Mutating a minibinder against a bacterial N-acetyltransferase family protein

The target is a bacterial N-acetyltransferase family protein: MYNYYIINTVVTFEQETVSSADVVERIAGVHQAGLPWLVAELADGPPAESAAAPADGPSQQAPPELAPETSSPELVGYAYATGWKSRPAYRYTTEVSVYVAPGREGLGVGSALYGRLLPEIASLGIHVALGGITLPNIGSVALHEKFGFHKVAHLEEVGFKFGRWIDVGYWQRTL

The starting binder is: MSKDFLKSDYTEEEVSEEEARRLLEEYYEEKRKNPDEDILILLMPLKNGNFRIRVYRRKKKKR

The two are predicted to dock like this:
Amino acid sequence: MYNYYIINTVVTFEQETVSSADVVERIAGVHQAGLPWLVAELADGPPAESAAAPADGPSQQAPPELAPETSSPELVGYAYATGWKSRPAYRYTTEVSVYVAPGREGLGVGSALYGRLLPEIASLGIHVALGGITLPNIGSVALHEKFGFHKVAHLEEVGFKFGRWIDVGYWQRTL
Amino acid sequence: MSKDFLKSDYTEEEVSEEEARRLLEEYYEEKRKNPDEDILILLMPLKNGNFRIRVYRRKKKKR
Repeated sequence: MYNYYIINTVVTFEQETVSSADVVERIAGVHQAGLPWLVAELADGPPAESAAAPADGPSQQAPPELAPETSSPELVGYAYATGWKSRPAYRYTTEVSVYVAPGREGLGVGSALYGRLLPEIASLGIHVALGGITLPNIGSVALHEKFGFHKVAHLEEVGFKFGRWIDVGYWQRTL
Repeated sequence: MSKDFLKSDYTEEEVSEEEARRLLEEYYEEKRKNPDEDILILLMPLKNGNFRIRVYRRKKKKR
């Protein structure tokens, strides 16, 4: 039941750019690997759009604010760890991912997520965490470096999204 | 360094799914009663069907 809630809230968070089946597969893969998945909710009174919302990139316009019901649940981010490579030699290295809702940056959400996720994977015996960051992304870079990651790679044009070639940088931390 | 994380009070416990749902309702109601306090809730589903729930509370500074 609650996993269904998390799945649906992540689909809504992505503004339905991913299917619920894709989210289920993602979460299932994380759990089958024995790795954590976290969601963050903010019990915030004001509607999301009333906050000053400087977007770090193309702004995703949220749907019209849900009624000014201050008690409504609001997913403001999520984070998880996945295996880096399938070969046994790499079993102690994970890739970590963190997402914060547009307009909710600067509230400490990413810090809270990584502050819980990184000790959790360390307790599971993970030695290295890698964060892949689509560039440019000043906010994500700052978050990773705040948590002791350092840049180890810049991969040019390795992704293709929305008709554009996308660079990805990698940041690394030993746990 | 996560200065906001290190400076915020928090609690953490493992609870059943039913208790997690009840606690979420209580935290949202608490926010309604104390609008000057931010409540950030982290939920981590566990393999046993329970949740690890961490709750940060932080006073908003008046601007």

All structures and outcomes here are computed predictions, and none has been measured in an experiment.

Trial 1 takes the starting binder as the template and mutates isoleucine 41 and leucine 42 to methionine, both in strand 2. Ile41 pairs its backbone with target Glu41, while Leu42 rests against target Ala40, Ala112, Leu113 and Arg116. Predicted affinity falls sharply, and the pair is dropped. No reliable pose emerges; the flexible side chains may fit poorly, though neither can be blamed alone.

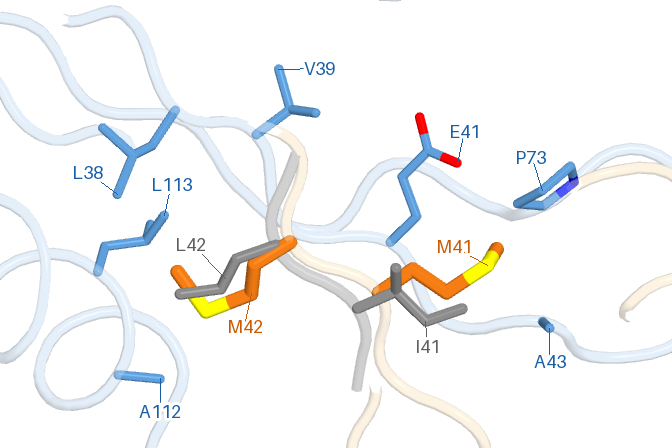
Binder mutations to Met41 and Met42 (old side chains gray, new orange) near target Glu41, Ala112 and Leu113 (blue). These views use one predicted model apiece and draw its polar contacts as dashes; the discussion ignores those that don't recur across predictions.

Trial 2 changes tyrosine 28 to tryptophan and leucine 40 to alanine. From helix 1, Tyr28 hydrogen-bonds to target Glu41 and Glu74 and touches Ala43 and the Ser71–Pro73 loop; Leu40 meets target Leu42 and Val109. The variant comes out far behind in the prediction. Its placement is uncertain, perhaps because one site is crowded and the other underfilled.

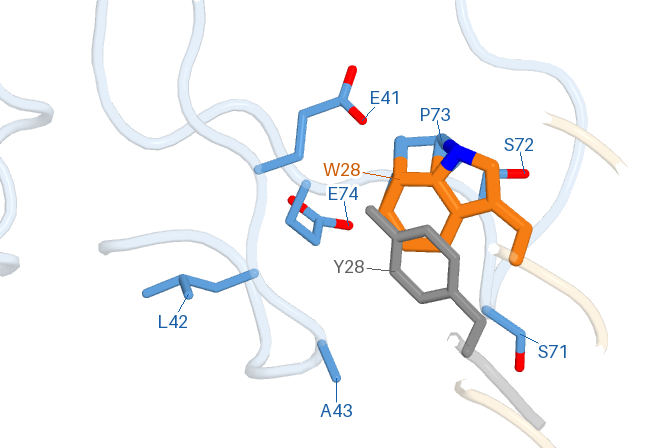
Binder tyrosine 28 to tryptophan, with target Glu41, Ser71 and Pro73.

Trial 3 mutates serine 2 to asparagine and glutamate 17 to methionine. Ser2 grazes target Lys146 and Phe147, and helical Glu17 contacts target Met1 and Tyr2. Predicted affinity is essentially unchanged, so the template stays. Met17 only brushes target Asn3, suggesting that the old glutamate contacts are dispensable.

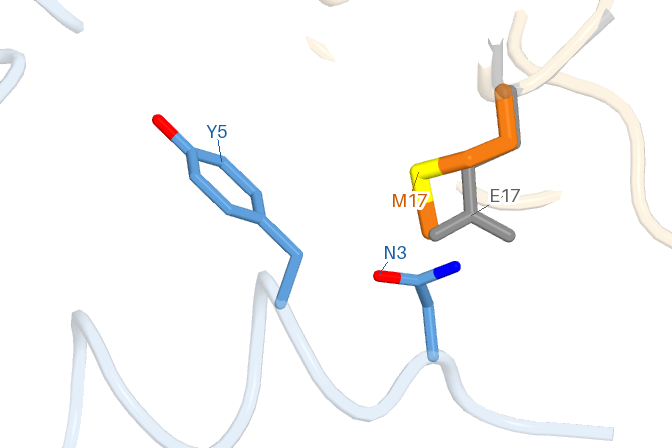
Binder glutamate 17 to methionine, with target Asn3 and Tyr5.

Trial 4 combines glutamate 17 to aspartate, leucine 40 to phenylalanine and, in strand 3, tyrosine 56 to arginine. The old residues touch target Tyr2, Val109 and Ala112, respectively. The modelled interaction gets much weaker. Asp17 hydrogen-bonds to target Asn3 and Phe40 reaches target Ala112, which Arg56 leaves. Binder Leu42 and Leu43 also lose contacts, so the ring may be displacing strand 2.

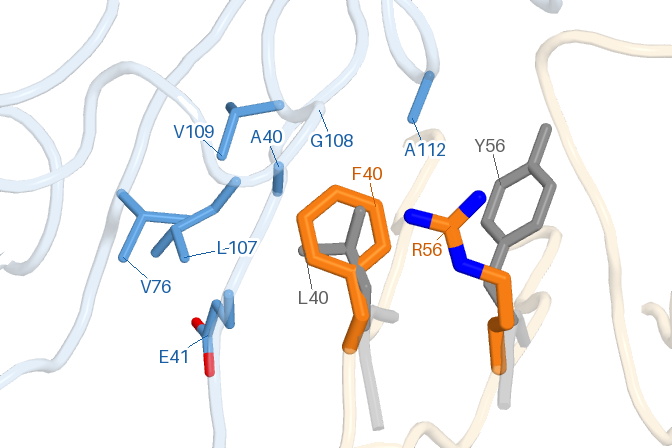
Binder mutations to Phe40 and Arg56, with target Leu107, Val109 and Ala112.

Trial 5 changes leucine 6 to histidine and lysine 7 to glutamate, loop positions with no lasting target contact. Predicted affinity rises, and this becomes the template. His6 lies against target Ser111 and Phe147, and binder Phe5 reaches target Leu42. The loop seems to gain a foothold, although Glu7, still out of contact, could contribute indirectly.

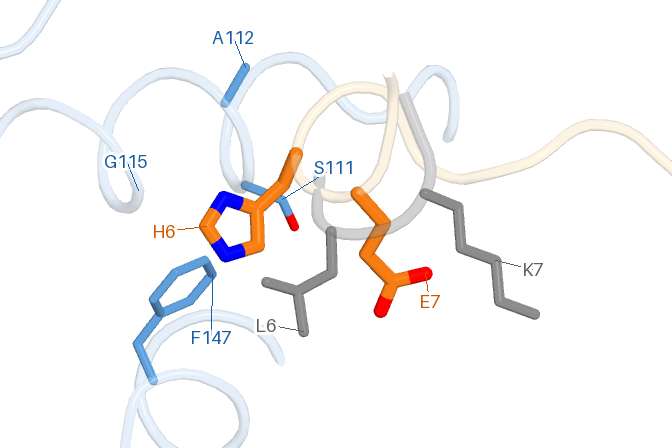
Binder mutations to His6 and Glu7, with target Ser111 and Phe147.

Trial 6 mutates tyrosine 28 to methionine, leucine 42 to phenylalanine and arginine 58 to methionine. Tyr28 hydrogen-bonds to target Glu41, Leu42 sits against target Ala112, and Arg58 bonds to the backbone of target Leu107. The result is far inferior by the score. Phe42 adds contact with target Leu38 and Leu113, but neither methionine keeps the hydrogen bonds, a loss that may outweigh the extra packing.

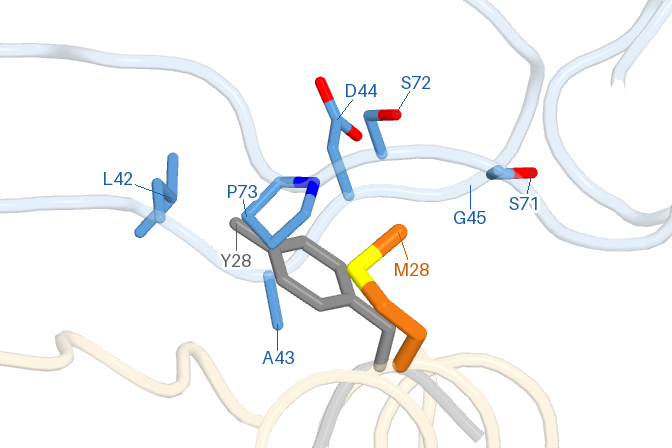
Binder tyrosine 28 to methionine, with target Ala43, Asp44 and Pro73.

Trial 7 changes arginine 32 to tyrosine and tyrosine 56 to phenylalanine. Arg32 skims target Ser71, and Tyr56 leans on target Ala112. The variant ties in silico and is not kept. Tyr32 makes no persistent contact, while Phe56 still meets Ala112, so the hydroxyl at position 56 appears unnecessary.

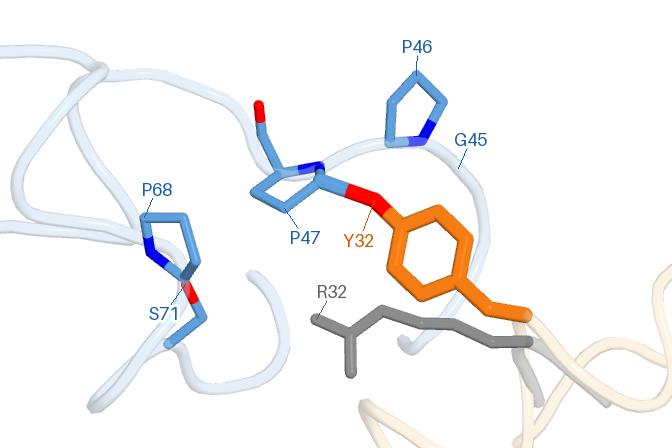
Binder arginine 32 to tyrosine, with target Pro46 and Ser71.

Trial 8 mutates phenylalanine 5 to glutamine and arginine 54 to leucine. Phe5 touches target Leu42; Arg54 lies along target Arg116 despite their like charges. Predicted affinity falls. Leu54 still meets Arg116, but Gln5 disengages and binder Asp4 loses its salt bridge to target Lys146. A loosened loop may cost more than relieving the repulsion gains.

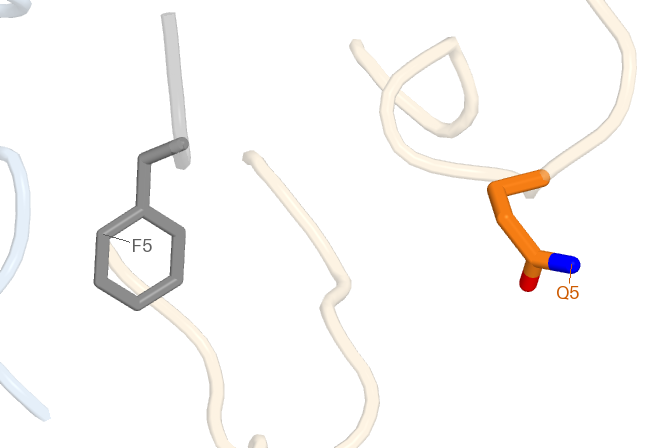
Binder phenylalanine 5 to glutamine, with no target residue near enough to draw.

Trial 9 combines lysine 31 to aspartate, leucine 40 to tyrosine and lysine 47 to arginine. Lys31 rests on target Ala43 and Asp44, Leu40 touches target Leu42, and Lys47 grazes target His31 and Gln32. This design underperforms badly in silico. It has no dependable pose, leaving repulsion from Asp44 and crowding by Tyr40 as conjectures.

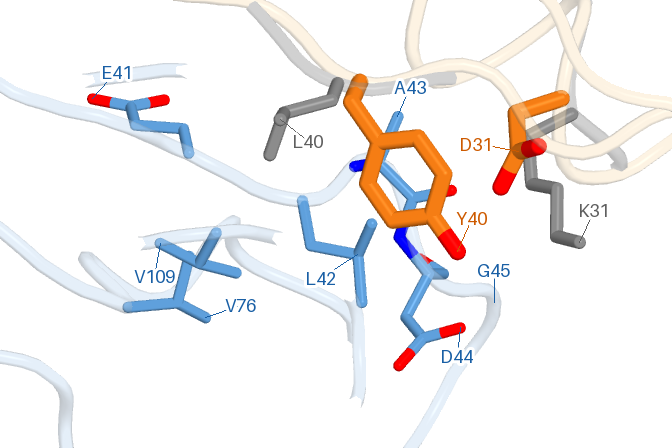
Binder mutations to Asp31 and Tyr40, overlaid on the template pose beside target Asp44 and Val109.

Trial 10 changes histidine 6 to phenylalanine and phenylalanine 51 to tyrosine. His6 contacts target Ser111 and Phe147, and Phe51 touches target Ile6. The modelled interaction holds about level, and the template remains. Phe6 meets target Gly115 and Phe147, while Tyr51 loses its contact. Either ring seems acceptable at position 6, unless the two mutations offset each other.

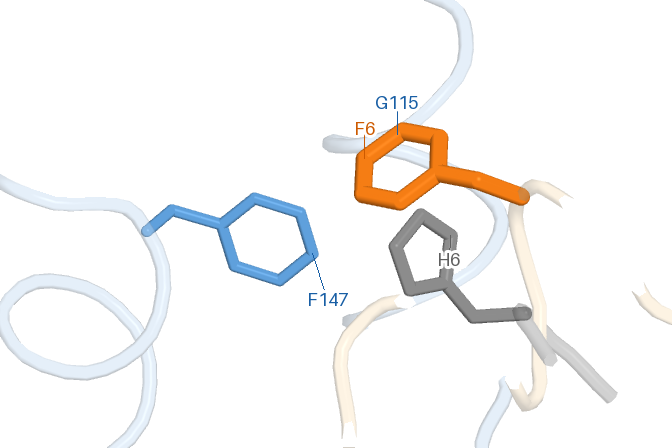
Binder histidine 6 to phenylalanine, with target Gly115 and Phe147.

Trial 11 mutates glutamate 12 to valine, tyrosine 28 to proline and leucine 43 to glutamine. Glu12, in strand 1, forms a salt bridge with target Arg116; Tyr28 bonds to target Glu41, and Leu43 pairs with target Val39. Predicted affinity drops steeply. Gln43 keeps the pairing and bonds to Glu41, but the bridge disappears and Pro28 touches only target Pro73. Proline probably also distorts the helix.

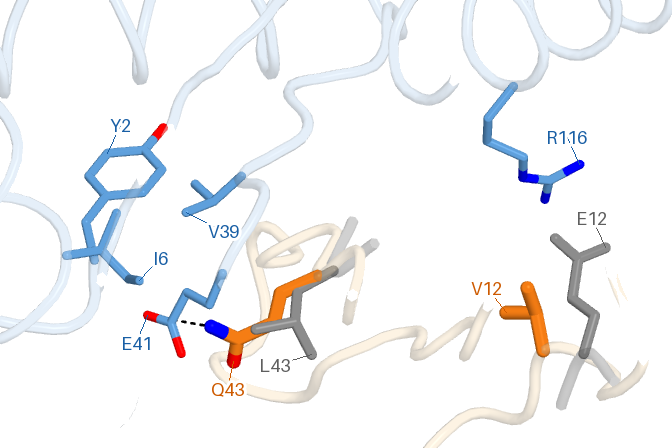
Binder mutations to Val12 and Gln43, with target Val39, Glu41 and Arg116.

Trial 12 changes leucine 43 to alanine and arginine 54 to glutamate, which lie against target Val39 and Arg116, respectively. The prediction puts the variant far behind. Glu54 forms a salt bridge with Arg116, yet Ala43 retains only backbone pairing, and binder Phe5 and His6 lose earlier contacts. Matching charges apparently cannot compensate for the disturbed packing.

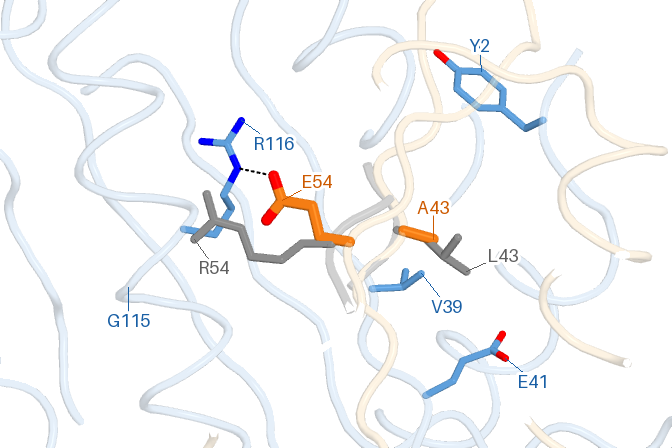
Binder mutations to Ala43 and Glu54, with target Val39 and Arg116.

Trial 13 mutates aspartate 4 to leucine and isoleucine 41 to valine. Asp4 forms a salt bridge with target Lys146, and Ile41 pairs with target Glu41. The modelled interaction weakens. Leu4 trades the bridge for contact with target Leu107, while Val41 preserves the backbone pairing. Either the lost charge or the shorter strand side chain could be responsible.

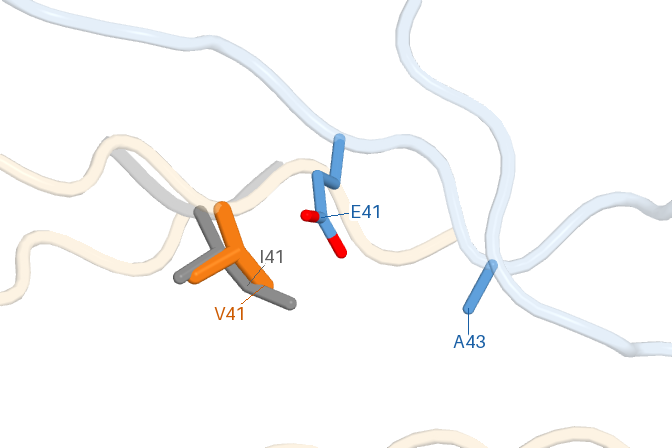
Binder isoleucine 41 to valine, with target Glu41 and Ala43.

Trial 14 changes leucine 42 and phenylalanine 51 to tyrosine. Leu42 nestles among target Ala40, Ala112 and Arg116, and Phe51 meets target Ile6. By the score, the variant is greatly inferior. It cannot be placed reliably. Since Tyr51 is tolerated in trial 10, the likelier cause is Tyr42, a bulky ring with a polar tip in a largely nonpolar site.

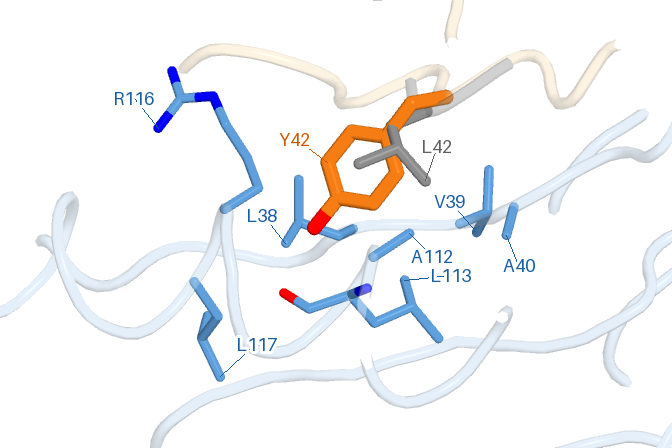
Binder leucine 42 to tyrosine, overlaid on the template pose beside target Ala40, Ala112 and Leu113.

Trial 15 combines threonine 11 to aspartate, lysine 31 to alanine and lysine 62 to arginine. Only Lys31 consistently touches the target, at Ala43 and Asp44. The variant outperforms the template in silico and replaces it. Ala31 keeps both contacts, while Asp11 and Arg62 make none. The pose shifts, bringing Leu24 onto target Pro73 and Tyr28 onto target Ser71 and Ser72, as binder residues 4–6 shed some contacts. A smaller residue 31 may let the helix settle, but its effect is not isolated.

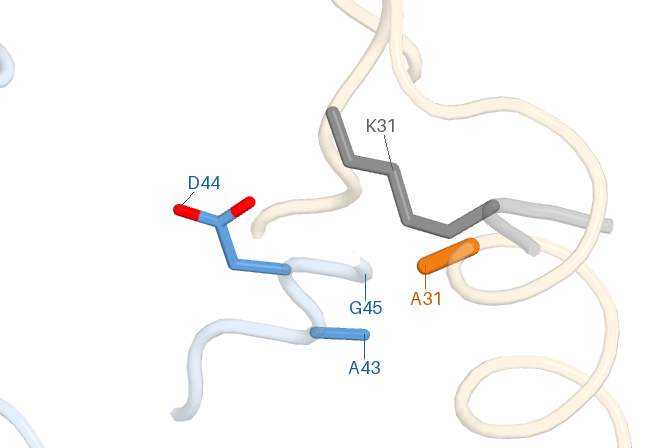
Binder lysine 31 to alanine, with target Ala43, Asp44 and Gly45.

Trial 16 mutates glutamate 12 to aspartate, leucine 24 to tyrosine and tyrosine 28 to aspartate. Glu12 bridges to target Arg116, while the other two share target Pro73. Predicted affinity declines. Asp12 and Tyr24 keep those partners, but the pose moves and Asp28 bonds to the backbone of target Asp44. Losing the ring at 28 and bringing like charges together are plausible costs.

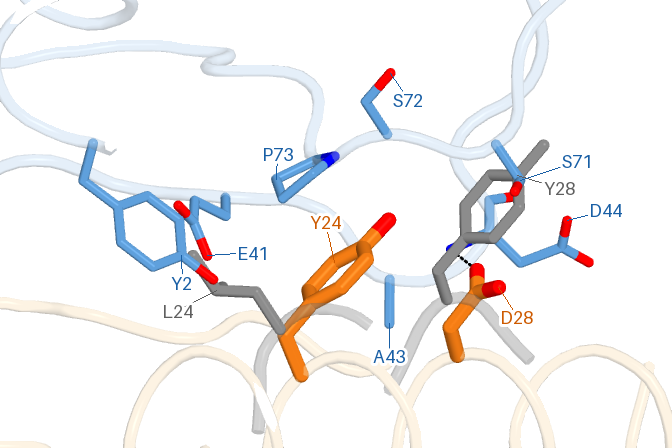
Binder mutations to Tyr24 and Asp28, with target Asp44 and Pro73.

Trial 17 changes glutamate 25 to leucine and proline 35 to tyrosine. Glu25 lightly touches target Thr70 and Ser71, as Pro35 does target Pro46. The prediction scarcely changes, leaving the template in place. Leu25 brushes Ser71 and Tyr35 finds no stable partner, so both positions look peripheral.

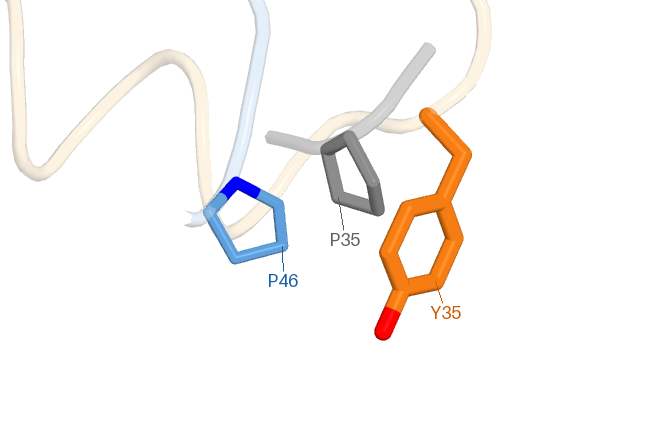
Binder proline 35 to tyrosine, with target Pro46.

Trial 18 mutates tyrosine 28 and methionine 44 to aspartate. Tyr28 covers target Ser71–Pro73, and Met44 contacts target Pro36, Leu38 and Glu120. The modelled interaction becomes far weaker. Asp28 stays on the loop, hydrogen-bonding to Ser71, while Asp44 keeps Leu38 but sits near the negative Glu120. That repulsion probably compounds the loss of two large side chains.

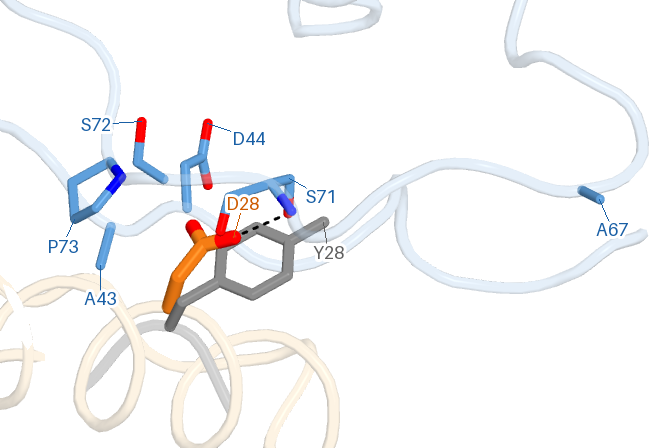
Binder tyrosine 28 to aspartate, with target Ser71, Ser72 and Pro73.

Trial 19 changes isoleucine 39 to methionine and tyrosine 56 to aspartate. Ile39 pairs with the backbone of target Ala43, and Tyr56 just reaches target Ala112. The variant comes out behind in the prediction. Met39 keeps the pairing and adds packing, but Asp56 is out of contact. The pose shifts, and the accompanying loss of helix contacts with target Ser71–Pro73 may explain the decline.

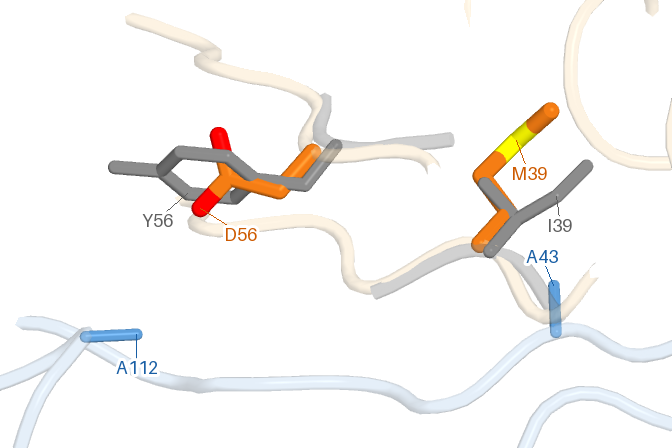
Binder mutations to Met39 and Asp56, with target Ala43 and Ala112.

The best design comes from trial 15 and carries His6, Glu7, Asp11, Ala31 and Arg62. It is far ahead of the start in the prediction, with a confidently modelled interface: MSKDFHESDYDEEEVSEEEARRLLEEYYEEARKNPDEDILILLMPLKNGNFRIRVYRRKKKRR

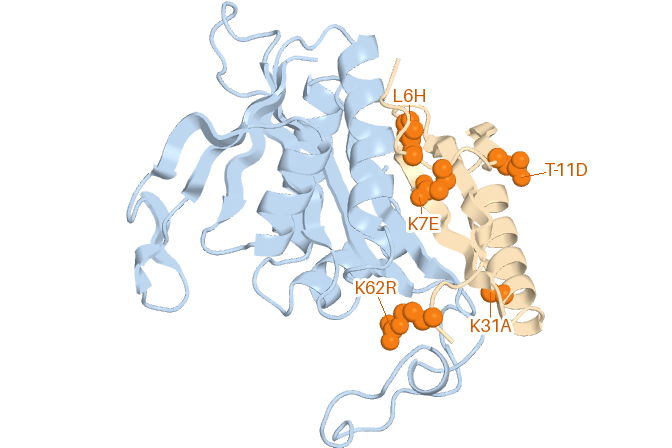
The final complex, with the target pale blue, the binder pale orange and mutated side chains as orange spheres.

The predictions favor a binder whose strand 2 pairs, through Ile39, Ile41 and Leu43, with the backbone of target Ala43, Glu41 and Val39. They prefer nonpolar, nonaromatic side chains along this strand: leucine at 40, 42 and 43, and methionine at 44. On the binder helix they favor Leu24 and Tyr28 against the target loop around Pro73, with a small residue at 31. Binder Glu12 and Lys60 supply salt bridges to target Arg116 and Asp44, and binder Arg58 hydrogen-bonds to target Leu107. A ring at binder position 6 may help, although it is not among the final model's main contacts.

The models disfavor variants with aromatics at binder positions 40 or 42, alanine at 40 or 43, an acid facing target Glu120, or any tested replacement of binder Tyr28. Because every trial combines mutations, these preferences for individual positions remain inferences.